# Antibody substitutions against an aspartate carbamoyltransferase catalytic chain

The target is the aspartate carbamoyltransferase catalytic chain from Burkholderiaceae, possibly a single domain of it.

Target (residues unprefixed): MASNMKLFRATQQTLLREAMSQLEMTREEFAARLSVSRRTLDKWLLPSESSDFRALPEMGRAYIQEILTWHSVDSSASNR

Starting Fv (heavy chain H:, light chain L:, each numbered sequentially): VH: EVQLQQSGPGLVKPSQTLSLTCAISGDSITNFDYSWNWIRQSPSRGLEWLGRTEWDWGPHNDYAVSVKSRITINPDTSKNQFSLQLNSVTPEDTAVYYCARSDYYSDSDYTSEALAVWGQGTMVTVSS VL: QAVVTQPASVSGSPGQSITISCTGTSSDVRYLDYVSWYQQHPGKAPKLIIYEVSKRPSGISYRFSGSKSGNTASLTISGLQAEDEANYYCSSGPFKLSFGGGTKVTVL

Here is the predicted structure of the unmutated complex.
């Protein structure tokens, strides 16, 4: 499992799949968490060469990284 | 109740721009649950999807390959409507033009689409 | 090229059942998981009658049903009535819509 440092440089598809895995969320739940449609999440996950591919905005990438960072902190605090 | 009301001229001369508008009532063009489409219908090509606009972390447009070089779809969030512009028209662009709302349905693996709400249609003739 | 194909016409007598096919031209049968069906009377806009292969929107008669087997989706109209005489279109996705050529239903 890639660390959050490795995800900083990952493809958008790898970032999104890893985020859903770490947060233990389905696509439906993750789209709701981000306030985006399920279909946009699906388009973000398509191969970059697909004609239906949608680029994840840079602010969106940053937001997802922040969510994962706070998730990691909260998990560590709960073990105290 | 969602309704789509179309407007625009029914006669356009060759080489000019076809321009139509679809006004939305009962819903918002910025509702990310939906997409807003233009479709046309002619005896020679049947039903043909032209493109869509949607608002989902900002505006997004998708166009059919066959018209991509000539088409623009513009959302107007302040008027709650969206337009079609098709440049450099020829008689082959003569058709009934429809706007329609896409509804989406998801399961764990797939998202499906259906055109659940349609405008009344506008017959556009391209002729000298 | 259409991703799906339909017969040009189908006819039946009042009270009978008819079936309209929508056959994928791609080897990927998952495109048929997205099939929807539209009814269009002359001079009117198309109307959605089936989505997600087999589901009916509110207000659509139970006489309309949909199914899928292999590379073919089907619309069945039972208890055929005069008002069912119309053109019927299937469409498939995902994302960029593709329509079949349409099927004219004639009630004899």
């Amino acid at each position: 499992m890639a660390s959050n440092m490795k995800l900083f440089r990952a493809t958008q598809q790898t970032l999104l799949r890893e985020a859903m895995s770490q947060l233990e969320m389905t696509r439906e739940e993750f789209a709701a968490r981000l306030s985006v449609s399920r279909r946009t999440l699906d388009k973000w996950l398509l191969p970059s060469e697909s004609s239906d591919f949608r680029a994840l905005p840079e602010m969106g990438r940053a937001y997802i990284q922040e969510i994962l960072t706070w998730h990691s902190v909260d998990s560590s605090a709960s073990n105290r | 109740e969602v309704q789509l009301q179309q407007s625009g001229p029914g006669l356009v001369k060759p080489s000019q721009t076809l321009s139509l508008t679809c006004a939305i009532s009962g819903d918002s063009i910025t509702n990310f649950d939906y997409s807003w489409n233009w479709i046309r219908q002619s005896p020679s090509r049947g039903l043909e999807w032209l493109g869509r606009t949607e608002w989902d972390w900002g505006p997004h447009n998708d166009y059919a390959v066959s018209v991509k070089s000539r088409i623009t779809i513009n959302p107007d969030t302040s008027k709650n409507q969206f337009s079609l512009q098709l440049n450099s028209v020829t008689p082959e662009d003569t058709a009934v033009y429809y706007c329609a709302r896409s509804d989406y349905y998801s399961d764990s693996d797939y998202t499906s689409e259906a055109l659940a709400v349609w405008g009344q249609g506008t017959m556009v003739t391209v002729s000298s | 090229q259409a991703v799906v194909t339909q017969p040009a016409s189908v006819s039946g007598s009042p009270g009978q059942s008819i079936t309209i096919s929508c056959t994928g031209t791609s080897s990927d049968v998952r495109y048929l998981d997205y099939v929807s069906w539209y009814q269009q009377h002359p001079g009117k806009a198309p109307k959605l009658i089936i989505y997600e292969v087999s589901k009916r929107p509110s207000g659509i008669s139970y006489r309309f049903s949909g199914s899928k087997s292999g590379n073919t989706a089907s619309l069945t109209i039972s208890g055929l009535q005069a008002e069912d005489e119309a053109n019927y279109y299937c469409s498939s996705g995902p994302f960029k819509l593709s329509f079949g050529g349409g099927t004219k239903v004639t009630v004899l």

All structures and binding outcomes here are computed predictions, not experimental measurements.

## 1. H:F32H, H:D33E and H:D109G

In CDR-H1, H:Phe32 lies against the Ser35–Ser37 loop and makes a backbone hydrogen bond with Arg39, which H:Asp33 grazes. H:Asp109 in CDR-H3 brushes Arg38.

The variant scores level with the starting design, which remains the working design. H:His32 keeps the old contacts, suggesting that another flat ring fits here. New backbone hydrogen bonds, H:Glu33 to Arg39 and H:Gly109 to Arg38, may merely offset those that H:Asp107 and H:Ser108 lose with Arg38.

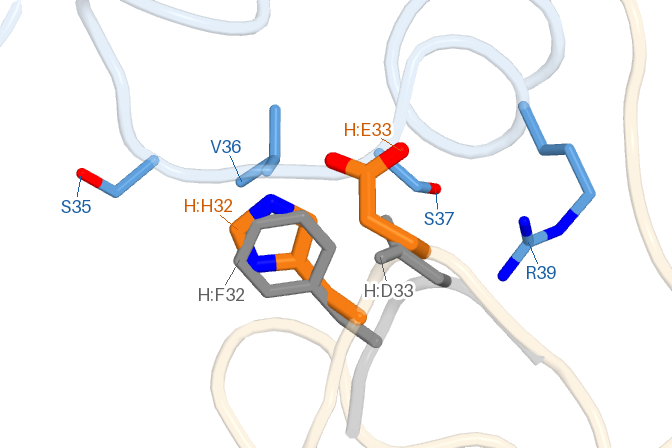
H:F32H and H:D33E beside Ser35–Ser37 and Arg39, with old side chains gray, new ones orange and target residues blue. Throughout, dashed lines are the polar contacts of just the one model drawn; the text counts only contacts that most of the models share.

## 2. H:F32Y and H:S106R

H:Phe32 gains a hydroxyl, while H:Ser106, a CDR-H3 residue just within reach of Glu28 and Arg38, becomes large and positive.

The calculation disfavors the pair, and it is dropped. H:Arg106 meets Glu28, but H:Tyr32 loses Ser35, and backbone hydrogen bonds to Arg38 and Arg39 disappear. The hydroxyl may displace CDR-H1, or the new charge may repel Arg38.

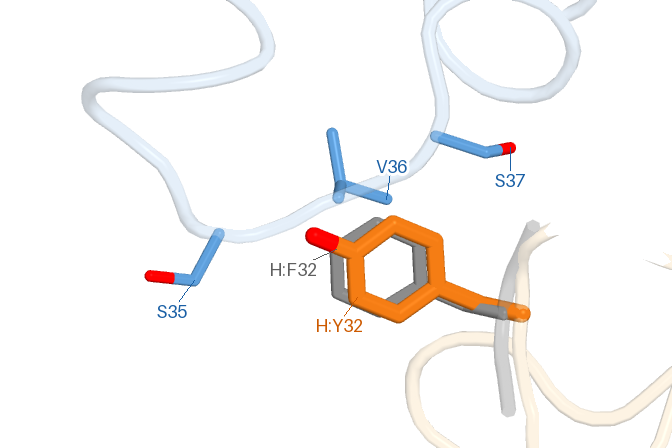
H:F32Y beside Ser35, Val36 and Ser37.

## 3. H:D56F and H:Y104M

H:Asp56 in CDR-H2 nestles against Val36 and Ser37, hydrogen-bonding to Thr40 and to the Ser37 backbone and side chain. H:Tyr104 in CDR-H3 rests on Arg39.

These substitutions are predicted to diminish binding sharply and are discarded. No reliable complex emerges. Phenylalanine cannot reproduce the carboxylate's hydrogen bonds and methionine lacks a ring to lay against arginine, so either could be responsible.

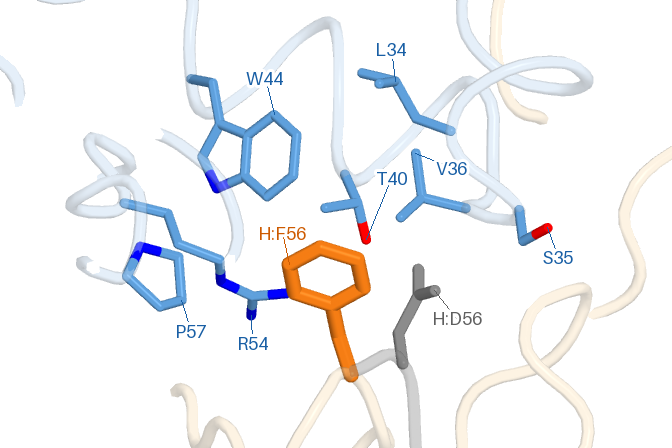
H:D56F among Ser35, Val36, Thr40 and Trp44.

## 4. H:F32R and H:D56L

Both positions face the same target loop, H:Phe32 covering Ser35–Ser37 and H:Asp56 bonding to Ser37 and Thr40.

By the model, this variant is far less likely to bind, and the working design stands. Its placement is uncertain. Leucine is near aspartate in size but nonpolar, hinting that position 56 needs hydrogen bonding, although H:Arg32 also brings positive charge toward Arg39.

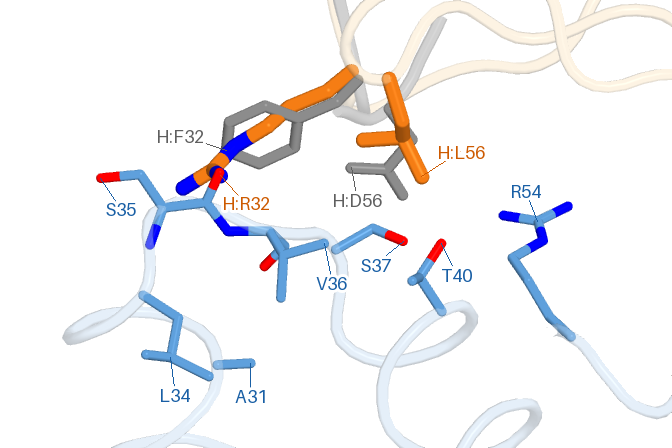
H:D56L and H:F32R near Ser35–Ser37 and Thr40, with the variant superposed on the earlier pose.

## 5. H:W57F and H:H60S

H:Trp57 in CDR-H2 fills a largely hydrophobic site formed by Leu34, Val36, Trp44, Pro57, Gly60 and Tyr63, and hydrogen-bonds to the Leu34 and Ser35 backbone. H:His60 leans on Arg54.

The variant scores far below the working design and is set aside. H:Ser60 still reaches Arg54, but H:Phe57 shifts toward Met59, losing Leu34, Pro57 and the hydrogen bonds. CDR-H1 also loses backbone bonds to Arg39, so the smaller side chains may unsettle neighboring loops.

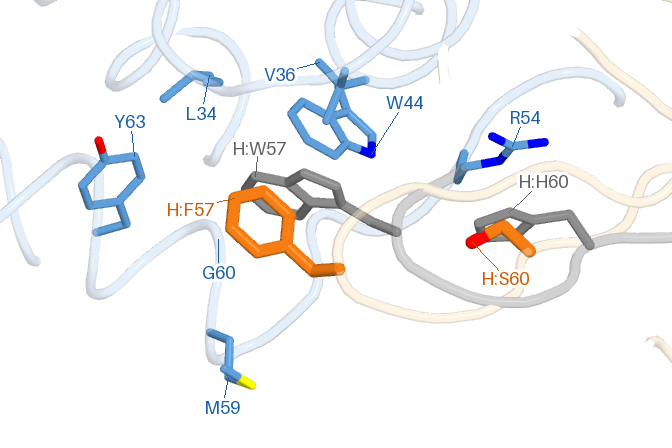
H:W57F and H:H60S with Val36, Trp44, Arg54, Met59 and Tyr63.

## 6. H:W57L and H:S106D

Leucine replaces H:Trp57 in the site between Leu34 and Tyr63, and aspartate replaces H:Ser106 at the edge of Glu28 and Arg38.

The combination is expected to hurt and is not kept. H:Leu57 retains only Val36 and Trp44, H:Asp106 forms no salt bridge with Arg38, and H:Thr111 loses its hydrogen bond to Asp42. An underfilled hydrophobic site is a likely cause.

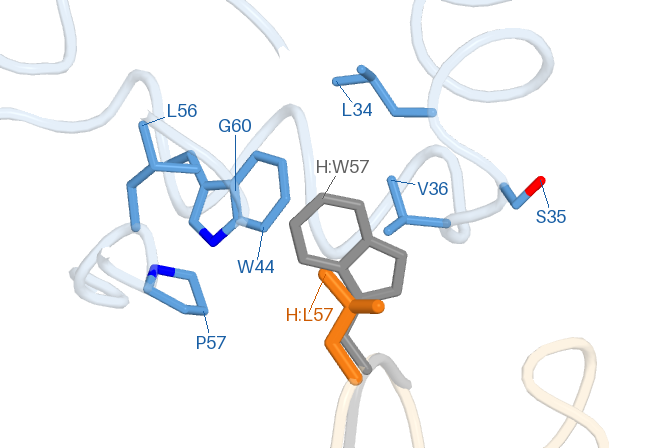
H:W57L among Leu34, Val36, Trp44 and Pro57.

## 7. H:S106Y and L:L97P

H:Ser106 only skims Glu28 and Arg38, and L:Leu97 in CDR-L3 has no consistent contact with the target.

The pair is predicted to boost binding and becomes the working design. H:Tyr106 lies against Arg38 and Arg39, whose long side chains suit an aromatic partner. L:Pro97 stays off the target but may stiffen its loop, and the two effects cannot be separated.

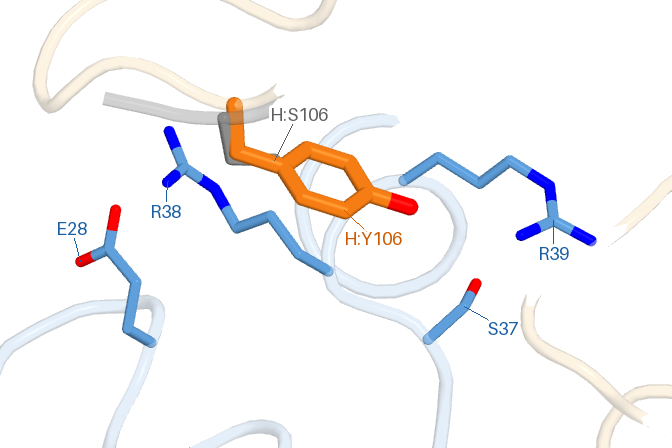
H:S106Y near Glu28, Arg38 and Arg39.

## 8. H:F32E and H:T111V

H:Phe32 covers Ser35–Ser37, and H:Thr111 in CDR-H3 hydrogen-bonds to Asp42.

The calculation strongly disfavors this variant, so neither substitution is retained. H:Glu32 keeps the backbone bond to Arg39 but leaves the loop uncovered. H:Val111, lacking a hydroxyl, trades Asp42 for contact with Arg39. Lost ring packing or a nonpolar group near Asp42 could explain the decline.

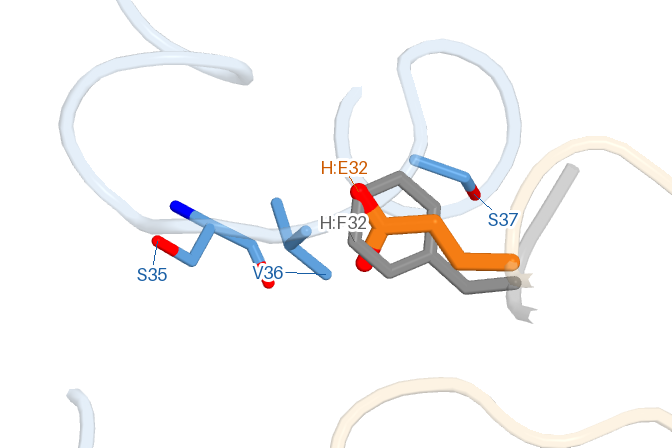
H:F32E beside Ser35, Val36 and Ser37.

## 9. H:R52K and H:Y110R

H:Arg52 in CDR-H2 sits close to the similarly charged Lys43, while H:Tyr110 in CDR-H3 makes marginal contact with Arg38.

Predicted binding is about unchanged, and the working design stays. H:Lys52 has no persistent target contact, H:Arg110 only brushes Arg38 and Asp42, and L:Lys96 gains a hydrogen bond to the Ser51 backbone. Both positions seem peripheral, unless their effects cancel.

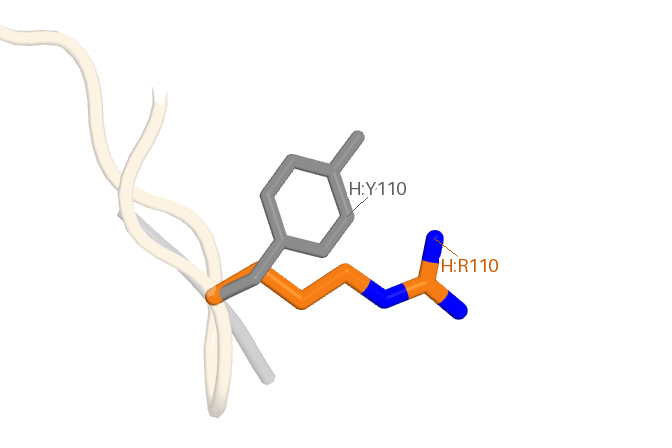
H:Y110R, with no target residue near enough to be drawn.

## 10. H:W57F and H:Y104F

H:Trp57 occupies the hydrophobic site and bonds to the Leu34 and Ser35 backbone, while H:Tyr104 rests on Arg39.

This variant scores below the working design and is dropped. H:Phe104 still meets Arg39, whereas H:Phe57 keeps only Val36, Pro57 and Gly60. As in steps 5 and 6, the contacts point to the missing indole, which supplies both breadth and a hydrogen-bond donor.

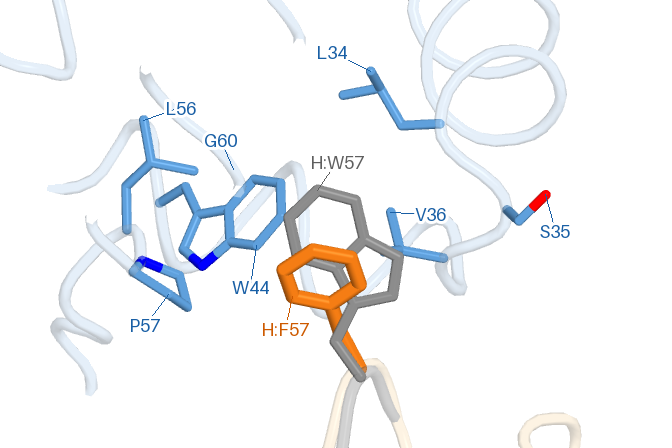
H:W57F with Leu34, Val36, Trp44, Pro57 and Gly60.

## 11. H:Y104E and L:F95L

H:Tyr104 lies on Arg39, and L:Phe95 in CDR-L3 spreads across Asp42, Lys43, Leu46 and Asp52.

Together the substitutions are expected to hurt greatly, and both are discarded. The model finds no dependable binding geometry. Glutamate could in principle pair with Arg39, but flat aromatic surface at one or both positions appears to matter more.

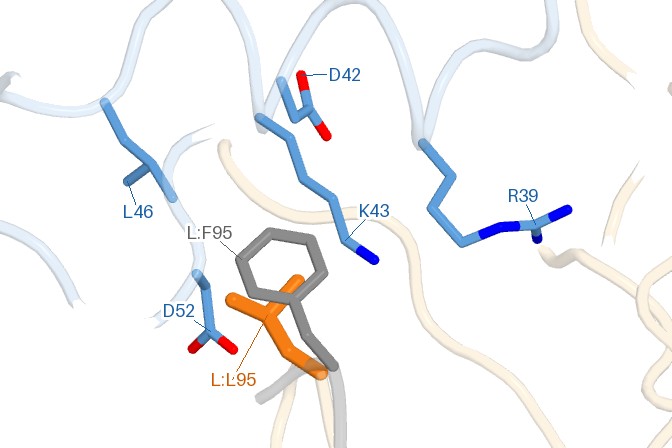
L:F95L near Asp42, Lys43, Leu46 and Asp52.

## 12. H:T111S and L:P94R

H:Thr111 hydrogen-bonds to Asp42, while L:Pro94 in CDR-L3 scarcely reaches Asp52.

By the model, the variant is more likely to bind, and it becomes the working design. H:Ser111 preserves the hydrogen bond, and L:Arg94 adds a salt bridge to Asp42, a plausible source of the gain. Contacts also rearrange around Arg39, which gains a salt bridge with H:Asp56 and loses H:Tyr106.

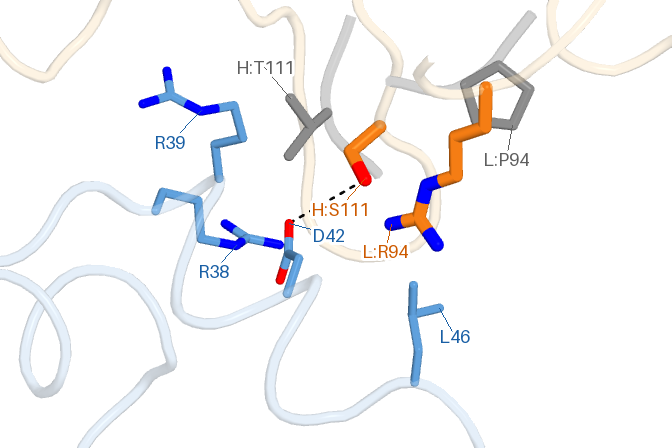
H:T111S and L:P94R with Arg38, Arg39, Asp42 and Leu46.

## 13. H:Y106S, H:S111G and H:E113D

All three lie in CDR-H3. H:Tyr106 now contacts Glu28 and Arg38, H:Ser111 bonds to Asp42, and H:Glu113 forms a salt bridge with Arg39.

The calculation favors the set, which is carried forward. The shorter H:Asp113 keeps the bridge and also packs against Arg39, as does L:Phe95, while H:Glu54 and H:Asp56 lose their bridges to it. H:Ser106 contacts Arg38, and H:Gly111 gives up the Asp42 bond. Smaller side chains may let the loop seat closer, and neither the tyrosine nor the position 111 hydroxyl seems essential here.

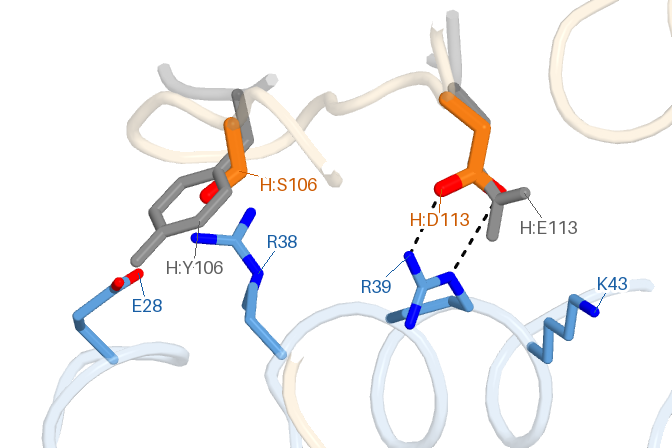
H:Y106S and H:E113D near Glu28, Arg38, Arg39 and Lys43.

## 14. H:E54L and H:Y104F

H:Glu54 in CDR-H2 pairs with Arg54. H:Tyr104 now lies against Arg38, Arg39 and Asp42, hydrogen-bonding to the last.

The variant scores far below the working design and is not adopted. No convincing complex is obtained. Each substitution removes a polar group from a charged target residue, which may leave that charge buried without a partner.

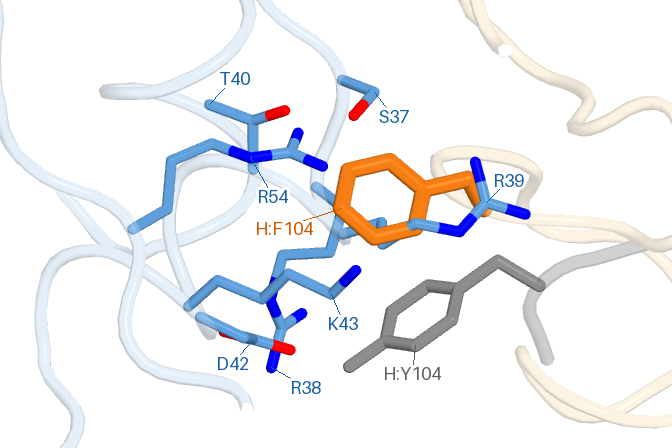
H:Y104F near Arg38, Arg39 and Asp42, with the variant superposed on the earlier pose.

## 15. H:D113E and L:F95I

H:Asp113 packs against Arg39 and pairs with its charge, while L:Phe95 contacts Arg39, Lys43 and Asp52.

Binding is predicted to diminish greatly, so the working design stands. H:Glu113 keeps its contacts, but L:Ile95 loses Arg39 and the L:Arg94–Asp42 bridge breaks, despite new bridges from H:Glu54 to Arg39 and Lys43. Earlier working designs accommodate H:Glu113, so suspicion falls more on the lost ring.

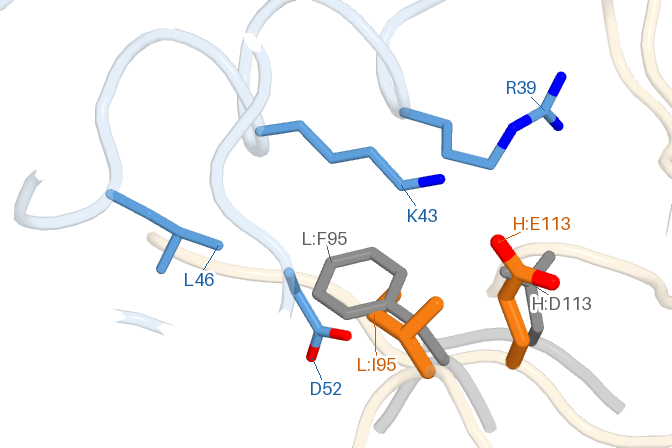
L:F95I and H:D113E with Arg39, Lys43, Leu46 and Asp52.

## 16. H:E54Q, H:W57K and H:Y104W

H:Glu54 bridges to Arg54, H:Trp57 fills the hydrophobic site, and H:Tyr104 lies along Arg38 and Arg39 while bonding to Asp42.

The calculation heavily disfavors the variant, which is discarded. Its binding geometry is unresolved. Neutralizing the glutamate, putting lysine in a nonpolar site and replacing the phenol with a bulkier ring could each contribute.

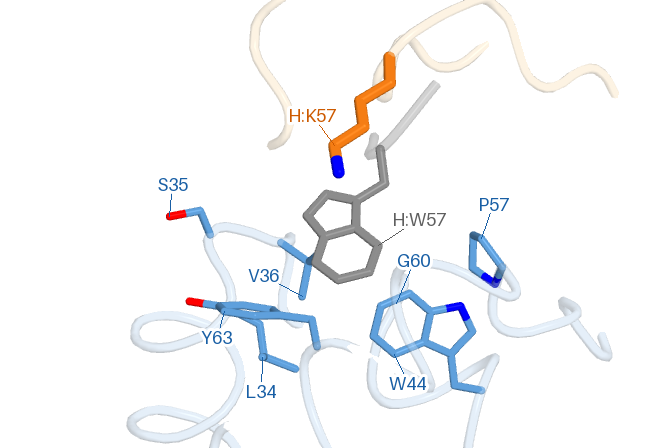
H:W57K among Leu34, Val36, Trp44 and Tyr63, with the variant superposed on the earlier pose.

## The resulting design and the target's preferences

The best design, from step 13, differs from the start by H:T111G, H:E113D, L:P94R and L:L97P. It scores far above the starting design, with a confidently predicted interface.

Final sequence: VH: EVQLQQSGPGLVKPSQTLSLTCAISGDSITNFDYSWNWIRQSPSRGLEWLGRTEWDWGPHNDYAVSVKSRITINPDTSKNQFSLQLNSVTPEDTAVYYCARSDYYSDSDYGSDALAVWGQGTMVTVSS VL: QAVVTQPASVSGSPGQSITISCTGTSSDVRYLDYVSWYQQHPGKAPKLIIYEVSKRPSGISYRFSGSKSGNTASLTISGLQAEDEANYYCSSGRFKPSFGGGTKVTVL

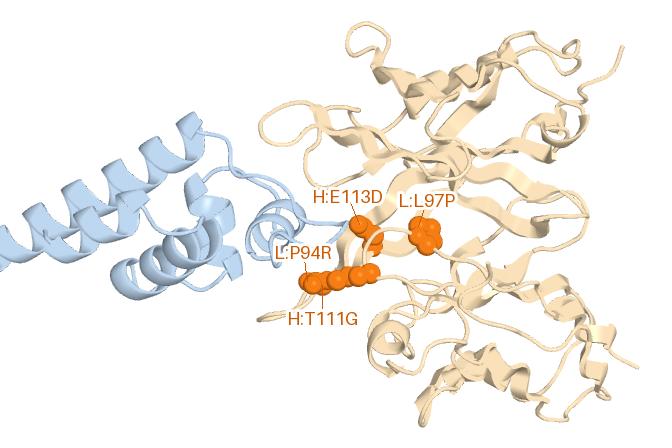
The whole final complex, with the target pale blue, the binder pale orange and side chains that differ from the start as orange spheres.

Because substitutions come in groups, preferences at individual positions are inferences. Around the Ser35–Ser37 loop, the predictions favor H:Trp57 for the hydrophobic site and exposed backbone, H:Asp56 for hydrogen bonds to Ser37 and Thr40, and phenylalanine or possibly histidine at heavy-chain position 32.

Along the Arg38–Lys43 helix, they favor the rings of H:Tyr104 and L:Phe95, with complementary charges nearby: H:Asp113 for Arg39 and L:Arg94 for Asp42. Further salt bridges join H:Glu54 to Arg54, L:Lys96 to Asp52 and H:Asp109 to Arg27. Heavy-chain positions 106 and 111 can be small.

The predictions argue against smaller or charged replacements for H:Trp57, hydrophobic replacements for H:Asp56, loss of the H:Glu54 charge, charged residues in place of H:Phe32, and loss of the H:Tyr104 phenol or the L:Phe95 ring.